The starting design was a nanobody that sat against its target, a bacterial DUF6922 domain-containing protein, mainly through its CDR2 and CDR3 loops. Structures and effects on binding all came from computational prediction, not measurement. Numbering is sequential along each chain, with no antibody scheme.

Target sequence: MEFNKNLFWDVQVETLDLEKHARFIIERVVSRGNRQDWQLLKRVYGKERIRDEAVRIRSLDKKTVSFLSVYLGLEKAEFRCCS

Starting nanobody: EVQLVESGGGLVQPGGSLRLSCAASGRTSSIADMAWFRQAPGQEREFVAGIILDQDLSLYADSVRGRFTNSRDNSKNTLYLQMNSLRAEDTAVYYCAAAVEDYGTSIYLESIYDYWGQGTLVTVSS

Modelled complex:
């Protein structure tokens, strides 16, 4: 199963690697993905990996940070984007 | 401090190829993102291609995707832009830029870049 192709309009999709580019993929899915993309993200990476990468993302919008804060059980200040 | 020096610009026929180089020197270990921008006469400077260094992931403007390719030589702190299938609309001064913060998918924003080269002219003319 693959993520929605329209999330990756600016990369050469054949070069994406789920492990190497996890932070980029997580950022795109949480910012722009649909419900199916989010469910796939959780299956591919799991909650702990999503947490570890998401706190390092520099630019997340307010709605996305609020969603992730609730999902991960973290304060907003724990995110790099918000500290 | 970081210094960026572009090279490789020149005159080329439509359909031709060029490879641009951006040599970085100074505190290069502080660089998180690098990018190429270009500015044609009478136009605003626009994003061409960028790279998120710690993920080794390149992002491209729609107008160049499939024709231009980033690559780099870590041992020489050099970013390359291979430009194939060149068109008249690719005529511009090309600038290399570097940012010390990693902005992920916001790499296209001109304002995040702390260091800029002086530019190299690419002319595509029949």
């Amino acid at each position: 199963m693959e993520f929605n192709k329209n999330l990756f309009w600016d990369v050469q999709v054949e070069t994406l690697d789920l492990e190497k580019h996890a932070r980029f993929i997580i950022e795109r899915v949480v910012s722009r993905g649909n419900r199916q993309d989010w469910q796939l993200l959780k299956r591919v990476y799991g909650k702990e990996r999503i947490r570890d990468e998401a706190v390092r993302i520099r630019s997340l919008d307010k709605k996305t940070v609020s969603f992730l804060s609730v999902y991960l059980g973290l304060e907003k200040a724990e995110f790099r984007c918000c500290s | 401090e970081v210094q960026l020096v572009e090279s490789g610009g020149g005159l080329v026929q439509p359909g031709g190829s060029l490879r641009l180089s951006c040599a970085a020197s100074g505190r290069t270990s502080s660089i998180a993102d690098m990018a190429w921008f270009r500015q044609a006469p009478g136009q605003e400077r626009e994003f061409v291609a960028g790279i998120i260094l710690d993920q080794d992931l390149s992002l491209y403007a729609d107008s160049v995707r499939g024709r231009f390719t980033n690559s780099r030589d870590n041992s020489k702190n050099t970013l390359y832009l291979q430009m194939n299938s060149l068109r008249a609309e690719d005529t511009a001064v090309y600038y290399c830029a570097a940012a010390v913060e990693d902005y992920g998918t916001s790499i296209y924003l001109e304002s995040i870049y702390d260091y800029w080269g002086q530019g190299t002219l690419v002319t595509v003319s029949s």

In CDR2, Leu57 and Leu59 covered a largely hydrophobic patch around the target's Val11 and Phe24, while Asp54 and Asp56 formed salt bridges to target Arg23 and Lys20. CDR3 reached the target's helical Glu27 and Arg28 and its loop residue Arg58. Framework residues Tyr60 and Arg65 hydrogen-bonded to the target backbone at Asp10 and Trp9.

The first variant carried D102N and T105K, both in CDR3. Asp102 had formed a salt bridge with target Arg23, and Thr105 had nestled against target Phe24, Glu27 and Arg28, hydrogen-bonding to Glu27. The pair left the nanobody a much weaker predicted binder, with no reliable placement on the target. Losing the salt bridge or forcing a long cation beside Arg28 could each have been responsible.

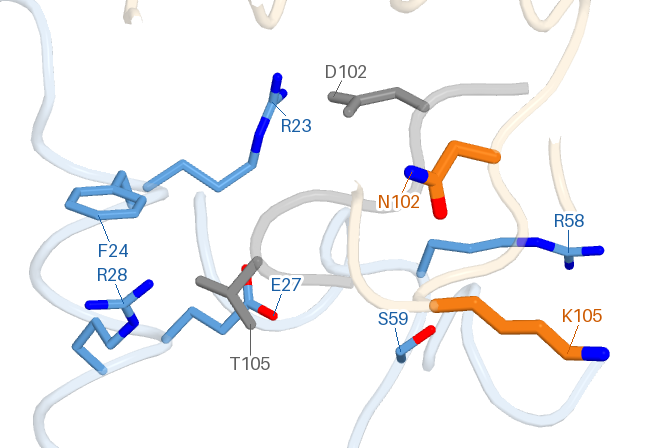
D102N and T105K laid onto the earlier pose near target Arg23, Glu27 and Arg28, with old side chains gray, new ones orange and target residues blue. Each close-up shows one of several predicted models, with close polar atoms joined by dashes; only those that persist from model to model count as bonds in the text.

Next came S58Y and D102S. Ser58, in CDR2, had only grazed target Asp10 and Val11, while Asp102 had paired with target Arg23. With these swapped in, the nanobody ended up a weaker binder in the model. Tyr58 added no real contact, Ser102 merely brushed target Arg58, and Leu57 let go of target Leu16. The missing salt bridge was a plausible cause.

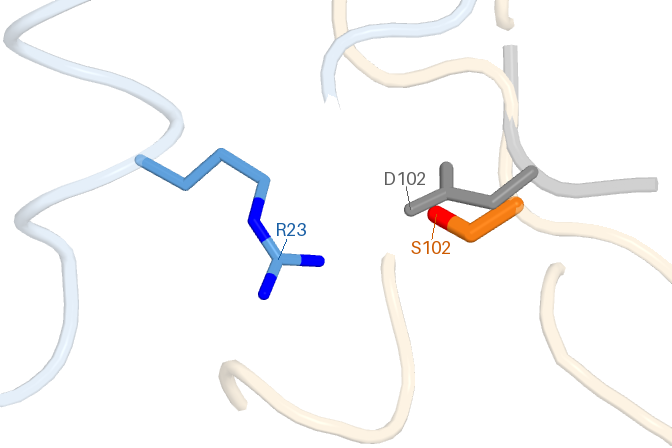
D102S beside target Arg23.

I52Y and S58E changed CDR2 residues at the edge of the interface, Ile52 skimming target Phe24 and Ser58 skimming target Asp10 and Val11. What they did was sharply reduce predicted binding. No trustworthy pose emerged, though a glutamate near the target's acidic Asp10 might have been repelled.

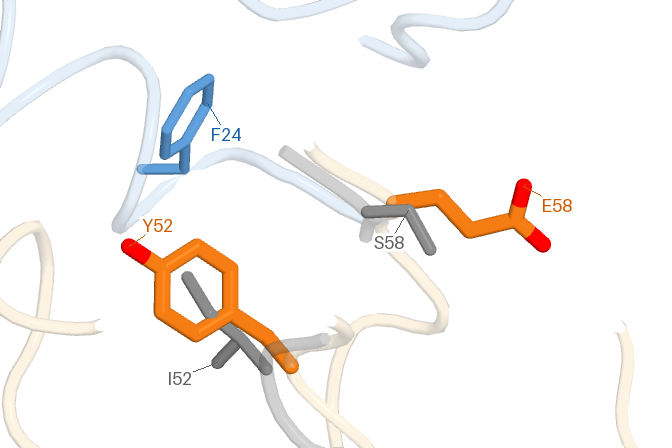
I52Y and S58E, with target Phe24.

Y103I and T105N replaced the CDR3 tyrosine lying against target Arg58 and the threonine bonded to target Glu27. Together they pushed modelled binding downward. Ile103 hardly reached Arg58. Asn105 hydrogen-bonded to target Glu27 and Arg28, but lost the bond made through its own backbone. An aromatic ring can lie flat along an arginine, which isoleucine probably could not imitate.

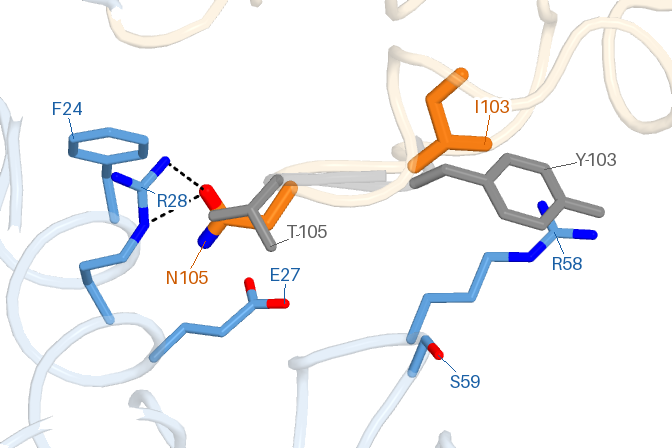
Y103I and T105N near target Glu27, Arg28 and Arg58.

L57I and L59F altered the central leucines. Leu57 had touched target Val11, Leu16, His21 and Phe24, and Leu59 had touched target Asp10, Val11 and Phe24. The takeaway was that predicted binding deteriorated badly, and the nanobody could not be placed with confidence. Both replacements were hydrophobic, so shape likely mattered here too.

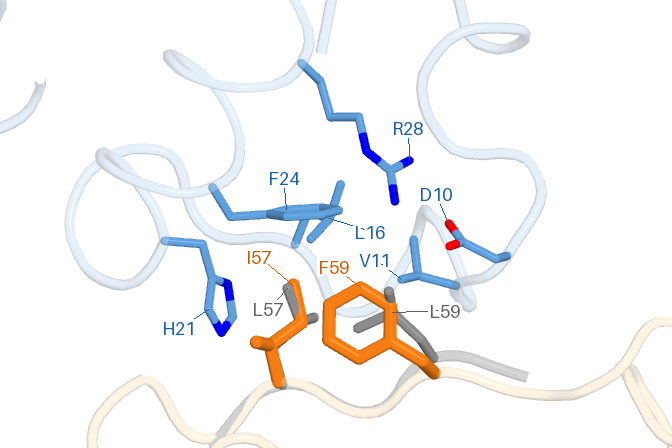
L57I and L59F around target Val11, Leu16, His21 and Phe24.

Another variant combined Q55G with G104H. Gln55, in CDR2, had rested on target His21 and hydrogen-bonded to it and to the backbone of target Phe24. Gly104 had scarcely met target Glu27. The variant's predicted affinity sank below the running best. Gly55 kept only its backbone bond to His21, and His104 leaned on target Arg23. The pose shifted, breaking the salt bridges from Asp54 to target Arg23 and from Asp56 to target Lys20, which probably contributed.

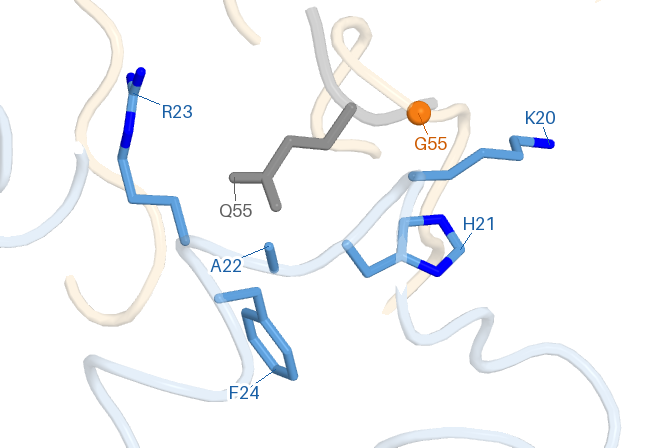
Q55G beside target His21 and Phe24.

I52W and T105H put rings in place of Ile52, at the fringe of target Phe24, and Thr105, the partner of target Glu27. They left the nanobody a weaker predicted binder. Trp52 did settle on Phe24, but His105 lost the threonine's contacts and only brushed target Ser59. The salt bridges of Glu101 and Asp102 also broke. New contacts, including one between the nanobody's Asp33 and target Arg58, apparently did not compensate.

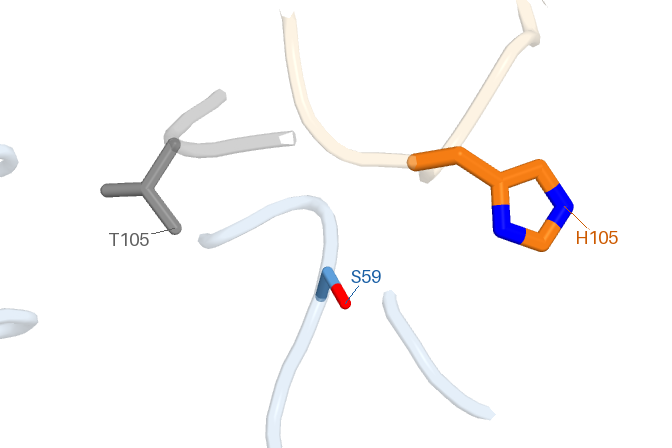
T105H near target Ser59, with the old binder laid onto the new pose.

Y108R and I112V changed CDR3 residues that had no steady contact with the target. With them, the nanobody ended up a stronger predicted binder, and this became the running best. Arg108 formed a salt bridge with target Asp10, while Val112 still made no lasting contact. Ile52 now rested on target Phe24, the Tyr103 backbone bonded to target Ser59, and Thr105 traded some packing for a hydrogen bond to target Arg28. The new charge pair was the likeliest explanation, although it was not tested alone.

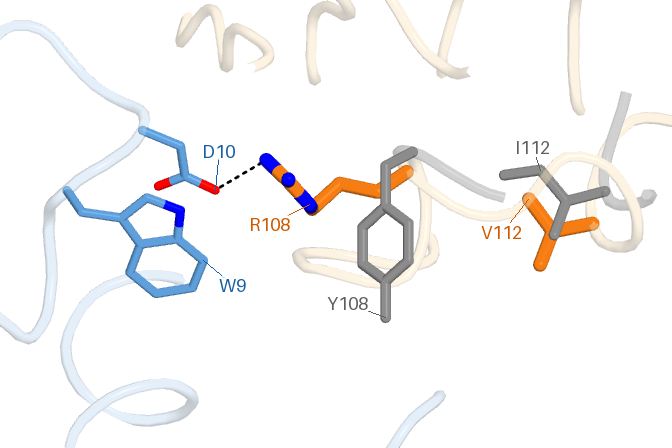
Y108R and I112V, with target Trp9 and Asp10.

On that background, T105S and S106G trimmed Thr105, now bonded to target Glu27 and Arg28, and Ser106, which lightly touched target Ser59. Their effect was to boost predicted binding, and both were carried forward. Ser105 kept the hydrogen bonds, Gly106 stayed marginal, and Glu101 lost its salt bridge to target Arg80. The contacts did not explain the gain, though smaller residues may have let the loop settle more easily.

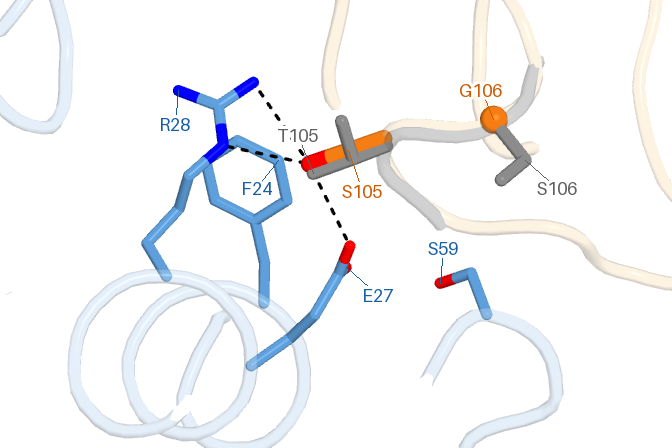
T105S and S106G near target Glu27, Arg28 and Ser59.

L57F and G106Q enlarged Leu57, then lying on target Leu16, His21 and Phe24, and Gly106, next to target Ser59. They pushed modelled binding steeply downward. Phe57 kept those partners and added target Val11, which Leu59 lost, while Gln106 pressed on Ser59. Such contacts gave little reason for so large a drop, although crowding was possible.

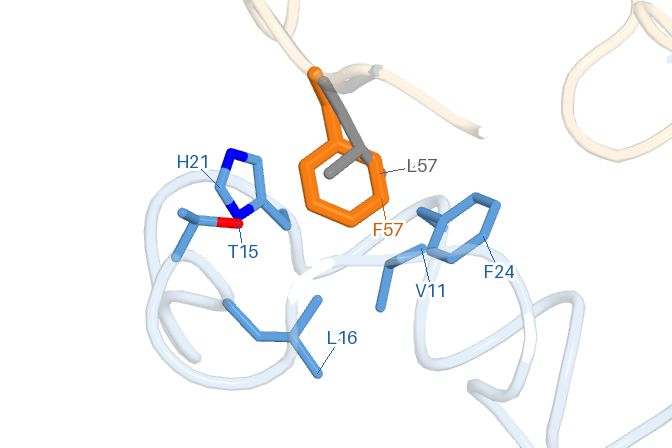
L57F among target Val11, Leu16, His21 and Phe24.

D54F and L57I replaced the CDR2 aspartate paired with target Arg23 and the leucine on the hydrophobic patch. Here the takeaway was that predicted binding deteriorated. Ile57 covered target Val11, Leu16, His21 and Phe24, and Phe54 lay against Arg23. A ring was probably a poor exchange for a complementary charge, though the isoleucine may have shared the blame.

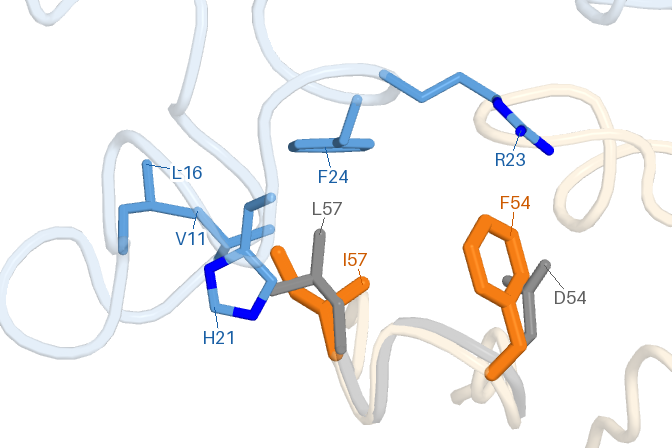
D54F and L57I near target Arg23, His21 and Phe24.

D54E and E101K changed Asp54, paired with target Arg23, and CDR3's Glu101, which by then lay against target Arg58 in a salt bridge. Predicted affinity rose above the running best, and both mutations were kept. Glu54 preserved its salt bridge, while Lys101 stayed against Arg58 without one. The longer acid may have reached Arg23 more comfortably, but the contacts offered no clear explanation.

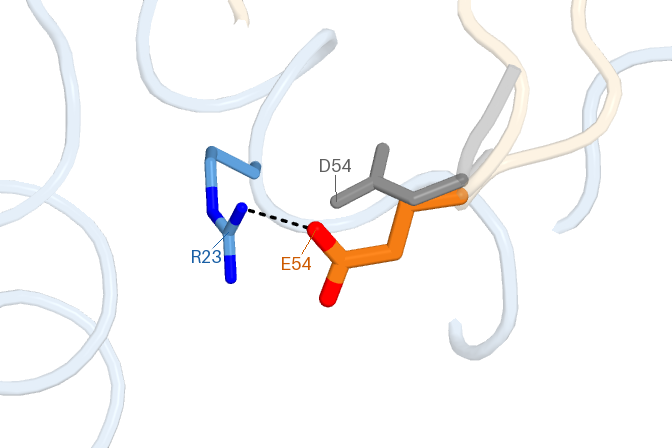
D54E beside target Arg23.

S105D and R108Y replaced the serine bonded to target Glu27 and Arg28 and the arginine paired with target Asp10. They left the nanobody a far weaker predicted binder. Asp105 made a salt bridge with Arg28 but sat close to the equally negative Glu27, and Tyr108 met Asp10 with only a hydrogen bond and packing. Lys101 also came off target Arg58, and Tyr103 lost its bond to target Ser59. Repulsion probably compounded the loss of the Asp10 charge pair.

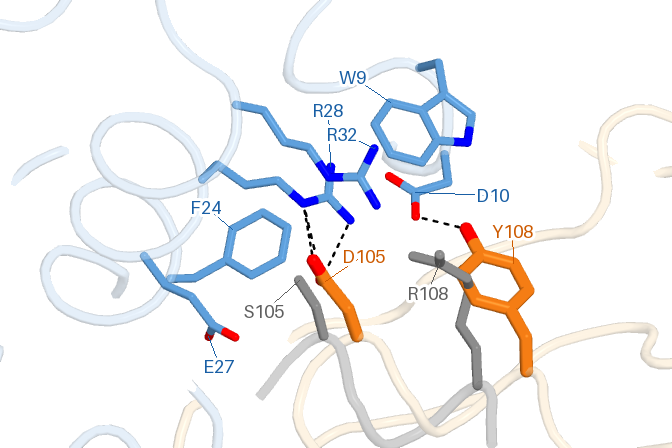
S105D and R108Y near target Asp10, Glu27 and Arg28.

Q55D and L59Y altered Gln55, anchored at target His21 and Phe24, and Leu59, lying over target Asp10, Val11 and Phe24. With these swapped in, the nanobody ended up a much weaker predicted binder, without a dependable pose. Aspartate may have been too short to replace glutamine, or tyrosine too bulky for the leucine's place.

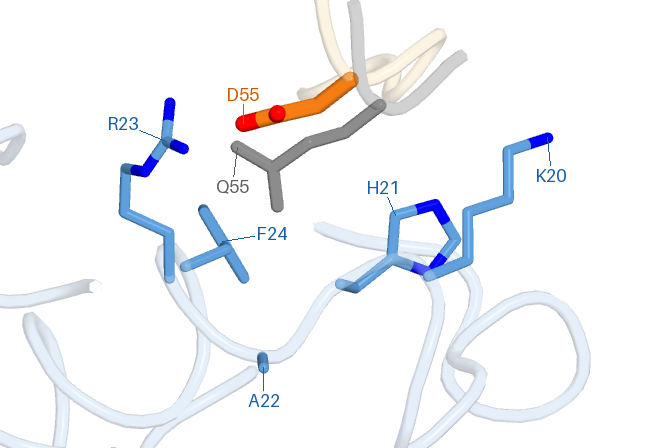
Q55D near target His21 and Phe24.

L57P and Y103Q removed the leucine on the hydrophobic patch and the tyrosine that touched target Arg58 and Ser59. What this did was greatly reduce predicted binding, and the model found no convincing arrangement. Proline could have distorted CDR2 while glutamine gave up the aromatic surface.

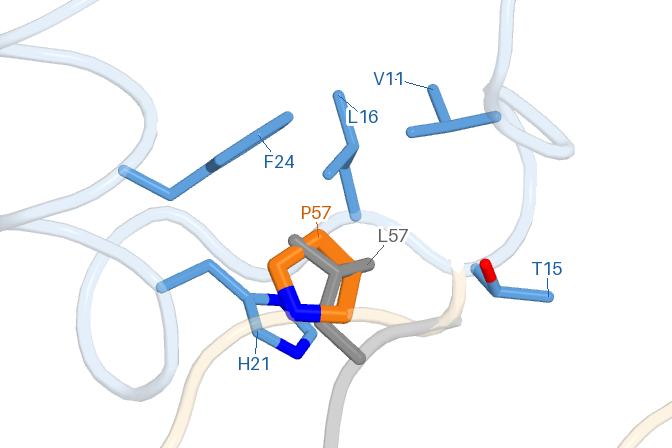
L57P with target Val11, Leu16, His21 and Phe24.

S58I and R108Y changed Ser58, still on the margin of target Asp10 and Val11, and Arg108, the salt-bridge partner of Asp10. They pushed predicted binding downward. Ile58 stayed peripheral, Leu57 lost target Leu16, and Tyr108 again hydrogen-bonded to Asp10 and rested on it. Both variants that restored this tyrosine fared worse, suggesting that Asp10 preferred a positive partner.

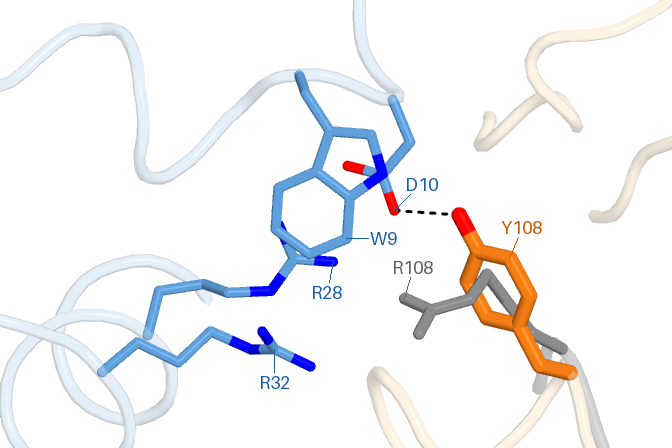
R108Y beside target Trp9 and Asp10.

The best design overall carried D54E, E101K, T105S, S106G, Y108R and I112V. It was predicted to bind far better than the start, with a confidently modelled interface.

Final nanobody: EVQLVESGGGLVQPGGSLRLSCAASGRTSSIADMAWFRQAPGQEREFVAGIILEQDLSLYADSVRGRFTNSRDNSKNTLYLQMNSLRAEDTAVYYCAAAVKDYGSGIRLESVYDYWGQGTLVTVSS

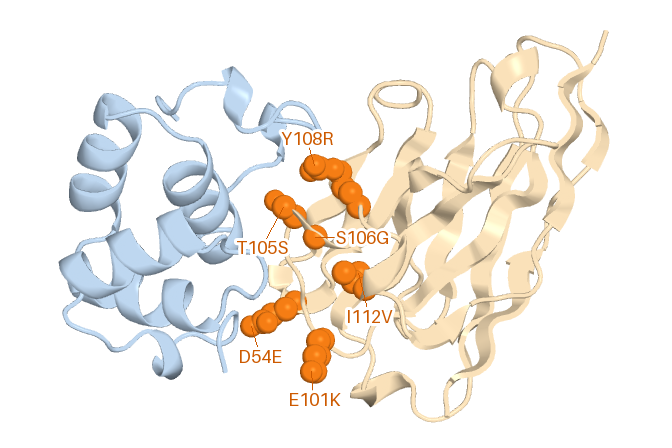
The final complex, with the target pale blue, the binder pale orange and side chains that differ from the start as orange spheres.

Because mutations came in pairs, the preference at any one position remained an inference. The predictions favored leucines at binder positions 57 and 59 over the target's Val11 and Phe24, with Gln55 holding target His21. Around that core they favored matched charges: acids at binder positions 54 and 102 for target Arg23, the untested Asp56 for target Lys20, and Arg108 for target Asp10. In CDR3 they favored the aromatic Tyr103 against target Arg58, a small hydroxyl side chain at 105 bridging target Glu27 and Arg28, and glycine at 106. They argued against reshaping either leucine, enlarging the binder's Ile52 or Ser58, neutralizing the partners of target Arg23 and Asp10, or putting bulk or charge at binder position 105.